Researcher: The target is a VOC family protein from Pseudomonadota.

Target sequence: MNLIAHVEIPATDLNRAMGFYSAVFGVNFGDIVTIHDNKMAYFPFEEGQDGASGALVQGDVYVPTRDGAIIYLSVQDIDDVLANAVAHGSTVLFPKTPLNESSFVAEIADSEGNRIAIQSI

Starting nanobody sequence: QVQLQESGGGLVQAGGSLRLSCAASGSTSSIIATGWYRQAPGKEREFVAGITSSGSAGYADSVKGRFTISRDNDTVYLQMNSLKPEDTAVYYCAAYASVGSSSPGLEEYWGQGTQVTVSS

Modelled complex:
């Protein structure tokens, strides 16, 4: 059993964050869901695909930071993601770096100020 | 190497328009994104607008609806409408180039800046 079941990315402005992740990662979010006064936008999730479920979340305890846990998002084309990120005002915090013979990692600041890692598959 | 030349800055009255140009030369085929940034006296440089080589564009909240970024070959334009005194700044063009899909890093190239002054 994989230990990580779900991840949540804090957002100060959920609509701004949804726009950023849609433009940079090509995510199609559904409707915003409210749970216990928190607003959530879920990343698309299919059981049987690799990876954990996740959401962008706006709420009192969800404070964006560059100093927290680093979440790795899987991408097909890391250059395309980096181009979209910088074109939407993101800063590259850790440059595109080989992970192994066929994949790369990088880190960016999202629209909310979180440090987000990306990994090519 | 990529070289960037900004033009189009100047003095304009509030409510007016300016069009900034960023002409790229050199190894321009490696450019994957180009952006405009601005820096007012005593403030940090801030993102204004950016555009990818495929045409995807992003804007800072403070300029949405007033500024439009566009691309024509190796030249990126920033159309600035409904200018406000708060838009007064030195505007910088930045280009981001990939050294290849198997190479580390994005290379950043910056222009020298063009002054935009909006009088009330």
């Amino acid at each position: 059993m994989n230990l990580i079941a779900h991840v949540e990315i804090p957002a100060t402005d959920l609509n701004r964050a949804m726009g950023f992740y849609s433009a940079v990662f090509g995510v199609n979010f559904g409707d915003i869901v409210t749970i216990h006064d928190n607003k959530m936008a879920y990343f698309p999730f299919e059981e049987g695909q690799d990876g954990a479920s996740g959401a962008l979340v706006q709420g009192d305890v969800y404070v964006p930071t560059r100093d927290g846990a680093i979440i790795y998002l899987s991408v097909q084309d890391i250059d395309d993601v980096l181009a979209n990120a910088v074109a939407h005002g993101s800063t590259v915090l850790f440059p595109k770096t080989p992970l192994n013979e066929s994949s790369f990692v990088a880190e960016i600041a999202d629209s909310e100020g979180n440090r987000i890692a990306i990994q090519s598959i | 190497q990529v070289q960037l030349q900004e033009s189009g800055g100047g003095l304009v009255q509030a409510g007016g328009s300016l069009r900034l140009s960023c002409a790229a030369s050199g190894s321009t085929s490696s450019i994957i994104a180009t952006g405009w940034y601005r820096q007012a006296p005593g403030k940090e440089r801030e993102f204004v607008a950016g555009i990818t080589s495929s045409g995807s564009a992003g804007y800072a909240d403070s300029v949405k609806g007033r500024f439009t970024i566009s691309r024509d070959n190796d030249t990126v334009y920033l159309q600035m409408n409904s200018l406000k005194p708060e838009d007064t700044a030195v505007y910088y063009c930045a280009a981001y180039a990939s050294v290849g899909s198997s190479s580390p890093g994005l290379e950043e190239y910056w222009g020298q800046g063009t002054q935009v002054t909006v009088s009330s």

Modeller: Every verdict on binding here is a prediction drawn from a computed structure, and neither is measured.

Researcher: Numbering sequentially along the nanobody, rate its mutation S98R: helps, hurts, or neutral?

Modeller: Neutral, by prediction. S98, in CDR3, only grazes the target's D79. Arginine could pair with that acid, but here it stays just as peripheral. The starting design remains the parent.

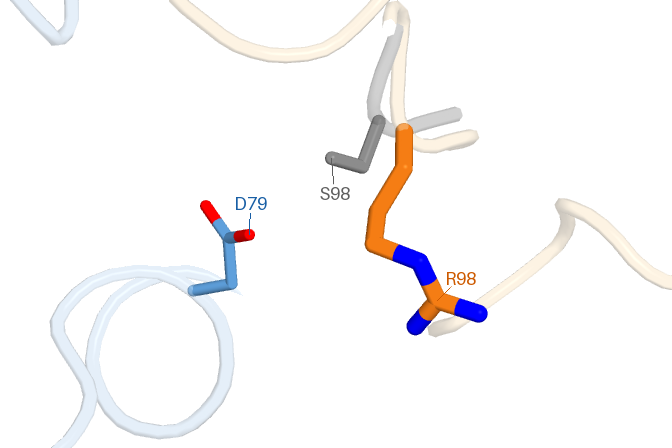
S98R beside the target's D79, with the old side chain in gray, the new one in orange and target residues in blue. Only one of the repeated predictions is pictured each time, with dashes for its possible hydrogen bonds; the text counts only contacts that most of the models share.

Researcher: Does the G50Y+I51P variant represent an improvement in binding?

Modeller: No, a large predicted regression, with no reliable placement on the target. In the parent's CDR2, G50 makes a backbone-to-backbone hydrogen bond with target A87, which I51 brushes. Tyrosine may crowd that close approach and proline may distort the backbone, but their effects can't be separated.

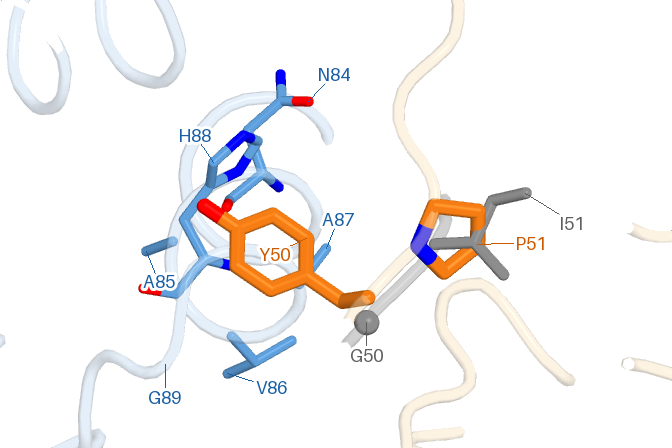
G50Y+I51P laid onto the parent's pose, near target residues N84 to G89.

Researcher: Tell me whether T52N+S102I affects how the nanobody binds.

Modeller: It seems to: predicted binding weakens sharply, and the docking becomes uncertain. T52 in CDR2 rests against A83 and N84 of the target's helix, while S102 in CDR3 has no lasting contact. The more polar asparagine may suit that patch poorly, though isoleucine could also disturb CDR3.

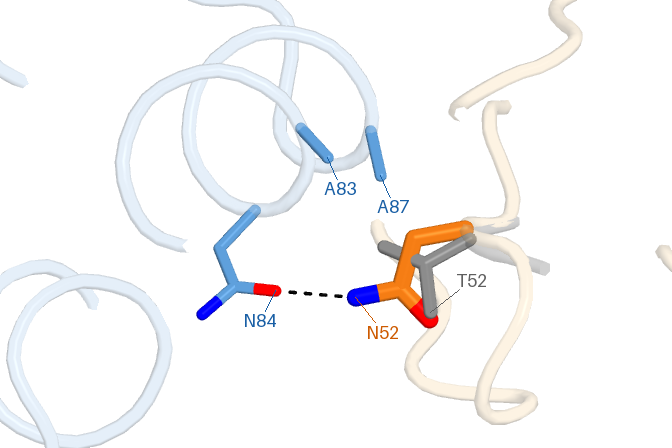
T52N with the target's A83, N84 and A87.

Researcher: Rate G58E: helps, hurts, or neutral?

Modeller: It hurts badly in the prediction, leaving no trustworthy pose. G58 in CDR2 skims the target's A87 and H88. Such light contact doesn't necessarily mean spare room, and glutamate probably brings more bulk or charge than the spot accepts.

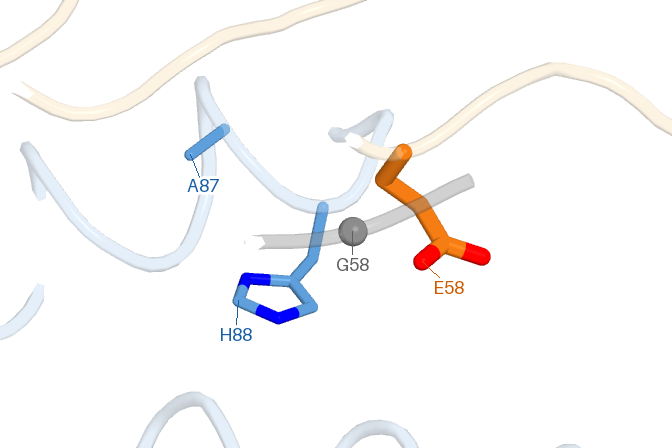
G58E with the target's A87 and H88.

Researcher: Is A57L an improvement?

Modeller: No, a predicted regression. This CDR2 position hydrogen-bonds to target H88 through its backbone with either residue, so leucine adds no contact. Meanwhile the bond from the binder's G50 to target A87 disappears, perhaps because the loop shifts.

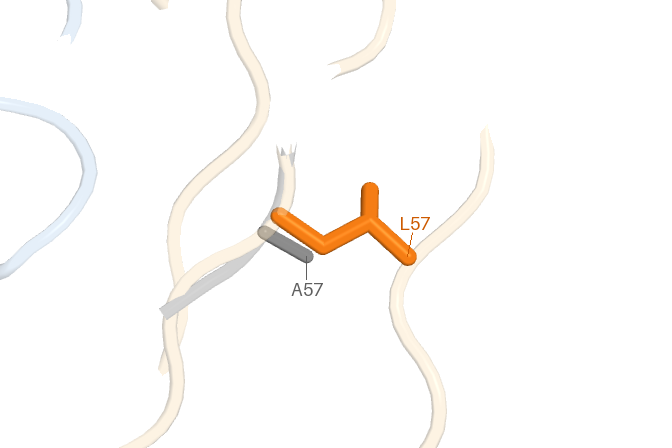
A57L, with no target residue close enough to be drawn.

Researcher: Tell me whether G50K+A57D affects binding.

Modeller: It seems to: modelled binding weakens greatly, and no convincing complex emerges. The parent's G50 and A57 use their backbones to bond with target A87 and H88. Larger, charged side chains may obstruct that close fit, though either mutation could be responsible.

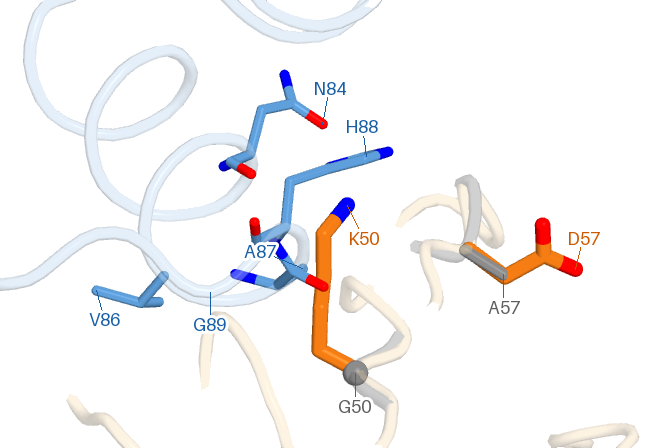
G50K+A57D laid onto the parent's pose, near the target's N84 and V86 to G89.

Researcher: Rate L106F: helps, hurts, or neutral?

Modeller: It is predicted to help. L106 in CDR3 scarcely reaches target V92, whereas phenylalanine settles against the target's L82, V86 and V92. The larger ring appears to cover this hydrophobic patch well enough to outweigh losing G50's hydrogen bond to target A87. This variant becomes the parent.

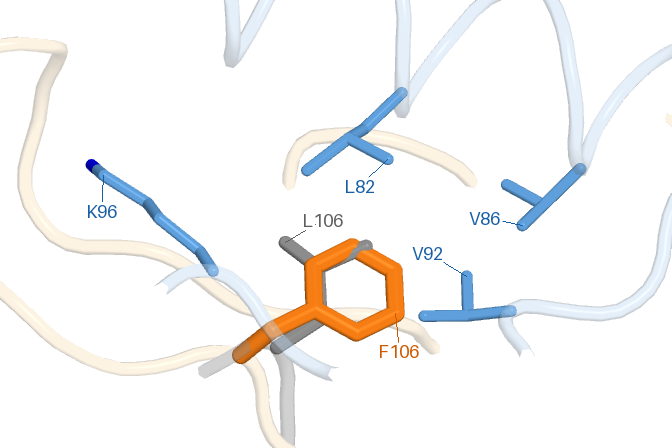
L106F with the target's L82, V86, V92 and K96.

Researcher: Does S98Y improve on that parent?

Modeller: No, it is computed to be a regression. In this parent, S98 hydrogen-bonds to target D79. Tyrosine also makes that bond and leans on the acid, but the binder's A33 in CDR1 trades target A83 for V86. The ring may nudge the binder out of position, though the contacts give no clear cause.

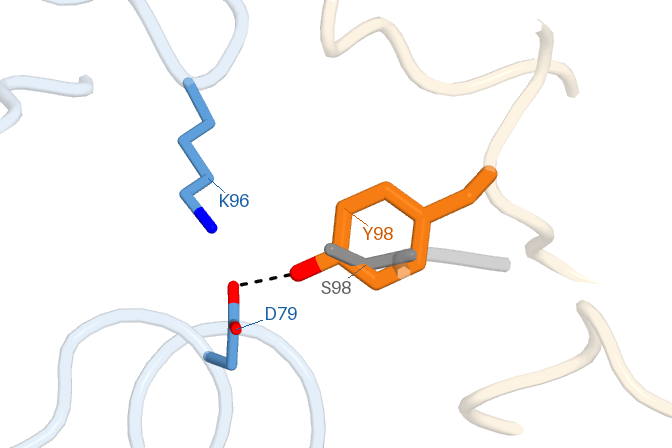
S98Y with the target's D79 and K96.

Researcher: Tell me whether S98P+S101A affects binding.

Modeller: It seems to: predicted binding weakens. Proline has no hydrogen to donate, and position 98 loses its bond to target D79. Nearby in CDR3, A101 keeps serine's faint contact with target K96 and F104 but not D79. Losing hold of that acid is a plausible explanation.

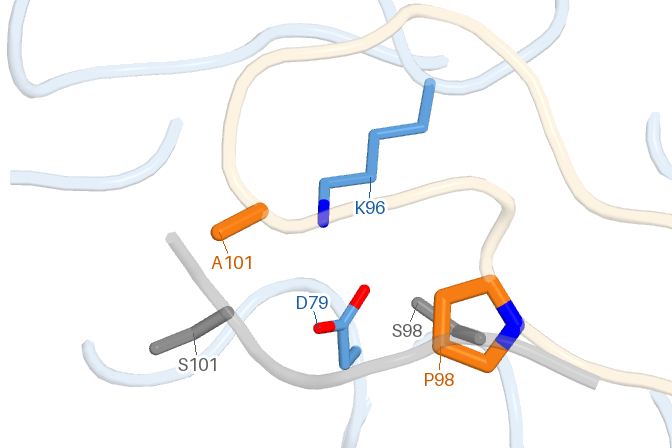
S98P+S101A near the target's D79 and K96, with the parent laid onto the new pose.

Researcher: Rate G50N: helps, hurts, or neutral?

Modeller: It hurts severely, by prediction, and the nanobody finds no dependable placement. G50 only brushes target A87 in this parent, yet replacing it alone is enough. Together with the earlier tyrosine and lysine variants, that suggests there is little room for a side chain.

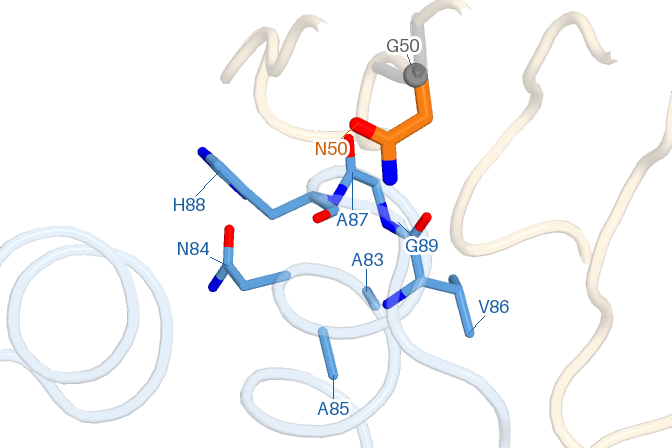
G50N laid onto the parent's pose, near target residues A83 to G89.

Researcher: Does S98D+F106I represent an improvement?

Modeller: No, a predicted regression. D98 gains a salt bridge with target K96, but faces a like charge in target D79, where serine had a hydrogen bond. I106 holds only L82 of the target's hydrophobic patch, and the binder's A33 loses target A83. Repulsion and thinner packing could both contribute.

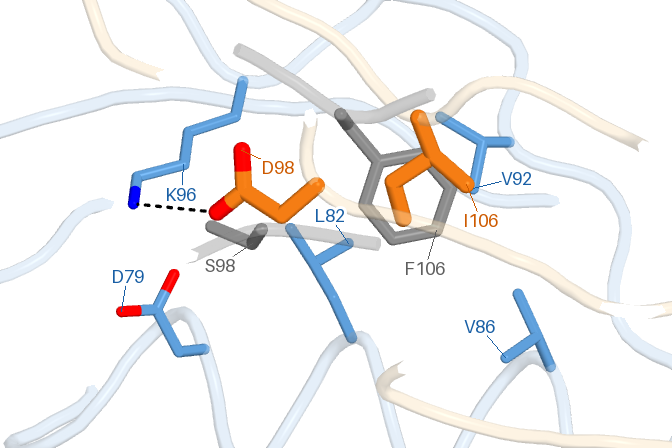
S98D+F106I with the target's D79, L82, V86, V92 and K96.

Researcher: Tell me whether S102T+F106L affects binding.

Modeller: It seems to: computed binding weakens. T102 gives up serine's slight contact with target K96 and F104, and L106 merely skims the target's L82, V86 and V92. The reversion to leucine probably matters, since the opposite mutation helped by itself.

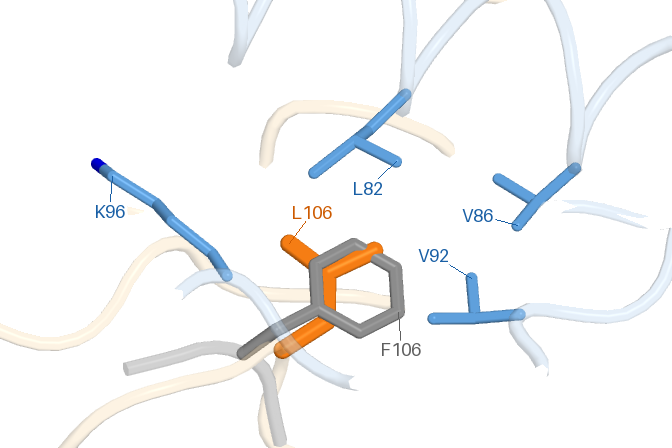
F106L with the target's L82, V86, V92 and K96.

Researcher: Rate I32N+F106D: helps, hurts, or neutral?

Modeller: It hurts heavily in the prediction, with no credible docking. I32 in CDR1 lies against target A83, and F106 covers the hydrophobic patch. Both become polar, and burying aspartate's charge would be especially costly, but neither mutation is tested alone.

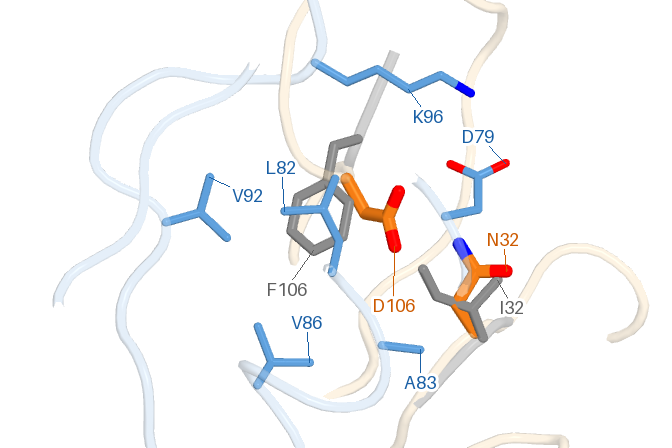
I32N+F106D laid onto the parent's pose, near the target's L82, A83, V86 and V92.

Researcher: Is T52V+G100K an improvement?

Modeller: No, predicted binding regresses. Valine matches threonine's shape and still sits against target A83 and N84, but the binder's S56 loses its hydrogen bond to N84. In CDR3, G100's backbone bond to target K96 vanishes, and K100 makes no lasting contact. Repulsion between the lysines is possible, though either lost bond might matter.

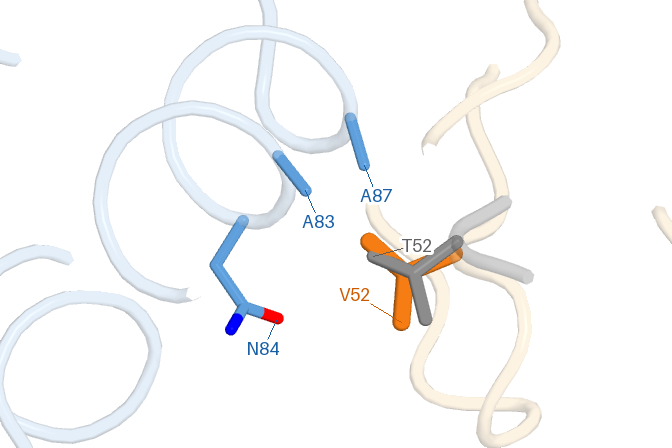
T52V with the target's A83, N84 and A87.

Researcher: Tell me whether A57Q+G105E affects binding.

Modeller: It seems to: modelled binding weakens. Q57 retains the backbone bond to target H88. In CDR3, G105 grazes target K96, and glutamate only adds a glancing contact with target P95, forming no salt bridge. These contacts don't explain the decline.

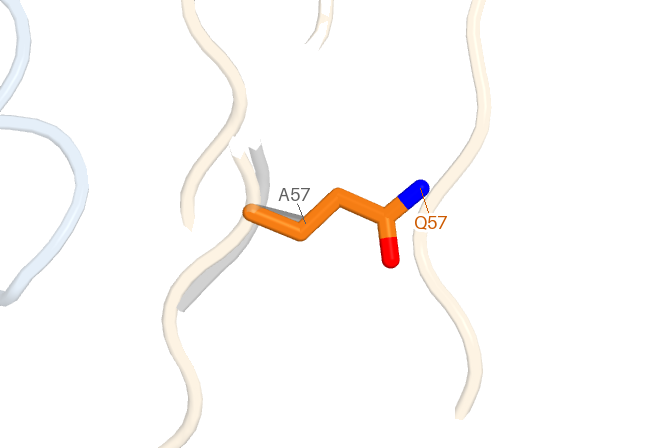
A57Q, with no target residue near enough to be drawn.

Researcher: Rate G50F+F106W: helps, hurts, or neutral?

Modeller: It is predicted to hurt greatly, and the pose becomes unreliable. Phenylalanine replaces the glycine beside target A87, while tryptophan enlarges the ring over target L82, V86 and V92. Every variant replacing G50 has fared this poorly, so we learn little about tryptophan itself.

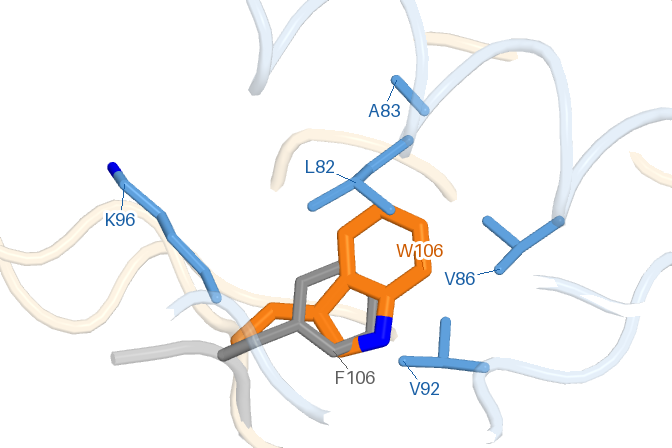
G50F+F106W laid onto the parent's pose, showing W106 near the target's L82, A83, V86, V92 and K96.

Researcher: Does S98P+S102T represent an improvement?

Modeller: No, a predicted regression. P98 only brushes target D79, without serine's hydrogen bond. T102 swaps light contact with target K96 and F104 for equally light contact with target P98. Both proline variants at binder position 98 lose the bond and decline, though each carries another mutation.

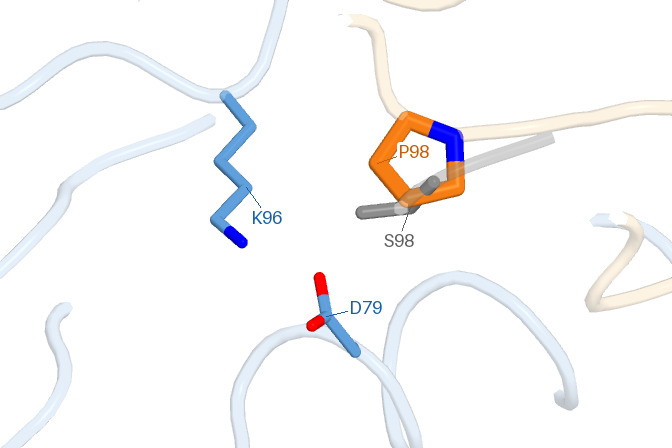
S98P with the target's D79 and K96.

Researcher: Tell me whether S54K+S98R affects binding.

Modeller: It seems to: predicted binding improves. S54 in CDR2 has no lasting contact, but lysine reaches target D80 for a salt bridge. R98 turns serine's hydrogen bond with target D79 into another. The binder's A33 gains target V86, its P104 meets target K96, and its G50 bonds to target A87 again, while its S56 and F106 lose target N84 and V92, respectively.

Matching the neighboring acids with positive charges likely helps. S98R alone was neutral on the starting design and S54K never appears alone, so neither can take sole credit. This variant becomes the parent.

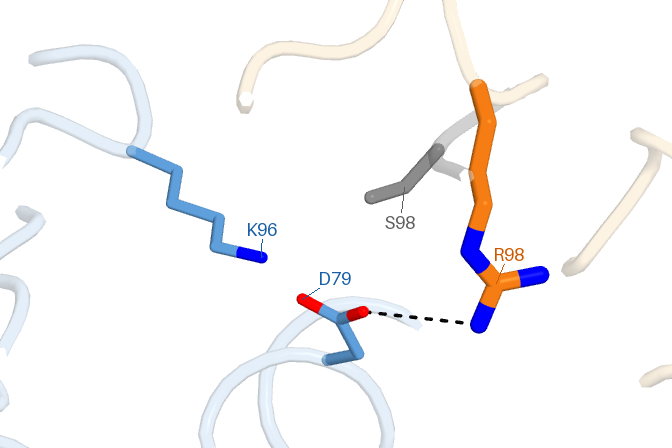
S98R with the target's D79 and K96.

Researcher: Which design is best overall?

Modeller: The one carrying S54K+S98R+L106F. It is predicted to bind far better than the start, with moderate confidence in its interface.

Final sequence: QVQLQESGGGLVQAGGSLRLSCAASGSTSSIIATGWYRQAPGKEREFVAGITSKGSAGYADSVKGRFTISRDNDTVYLQMNSLKPEDTAVYYCAAYARVGSSSPGFEEYWGQGTQVTVSS

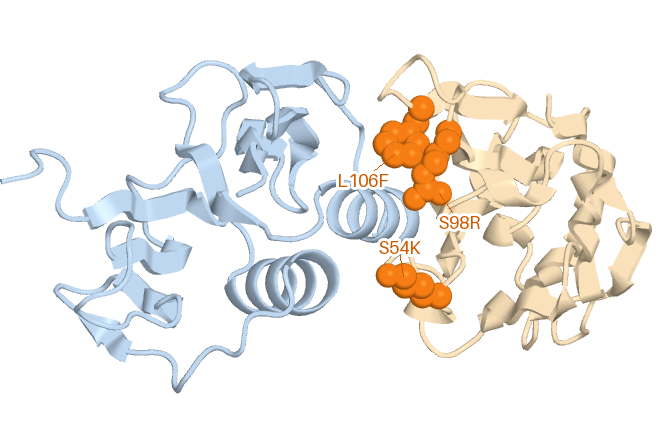
The whole final complex, with the target in pale blue, the binder in pale orange and side chains that differ from the start as orange spheres.

Researcher: What does this target want from a binder?

Modeller: The predictions favor a close fit along the target's helix from D79 to H88, with positive side chains at binder positions 54 and 98 facing its D80 and D79. They favor phenylalanine at 106 over leucine. That ring first covers target L82, V86 and V92, and in the final design lies against D79, L82 and K96.

The remaining support is largely nonpolar. The binder's I32, A33 and T52 gather around target A83, its Y96 meets V86, its framework F47 covers A87 to G89, and its P104 rests on target K96, P98 and F104.

The predictions also favor keeping the binder's G50, G58 and A57 small where CDR2 approaches the helix. They argue against replacing G50 above all, and against tyrosine at 98. With less certainty, because the mutations come in pairs, they disfavor proline or aspartate at 98, lysine at 100, and polar replacements at 32 and 106.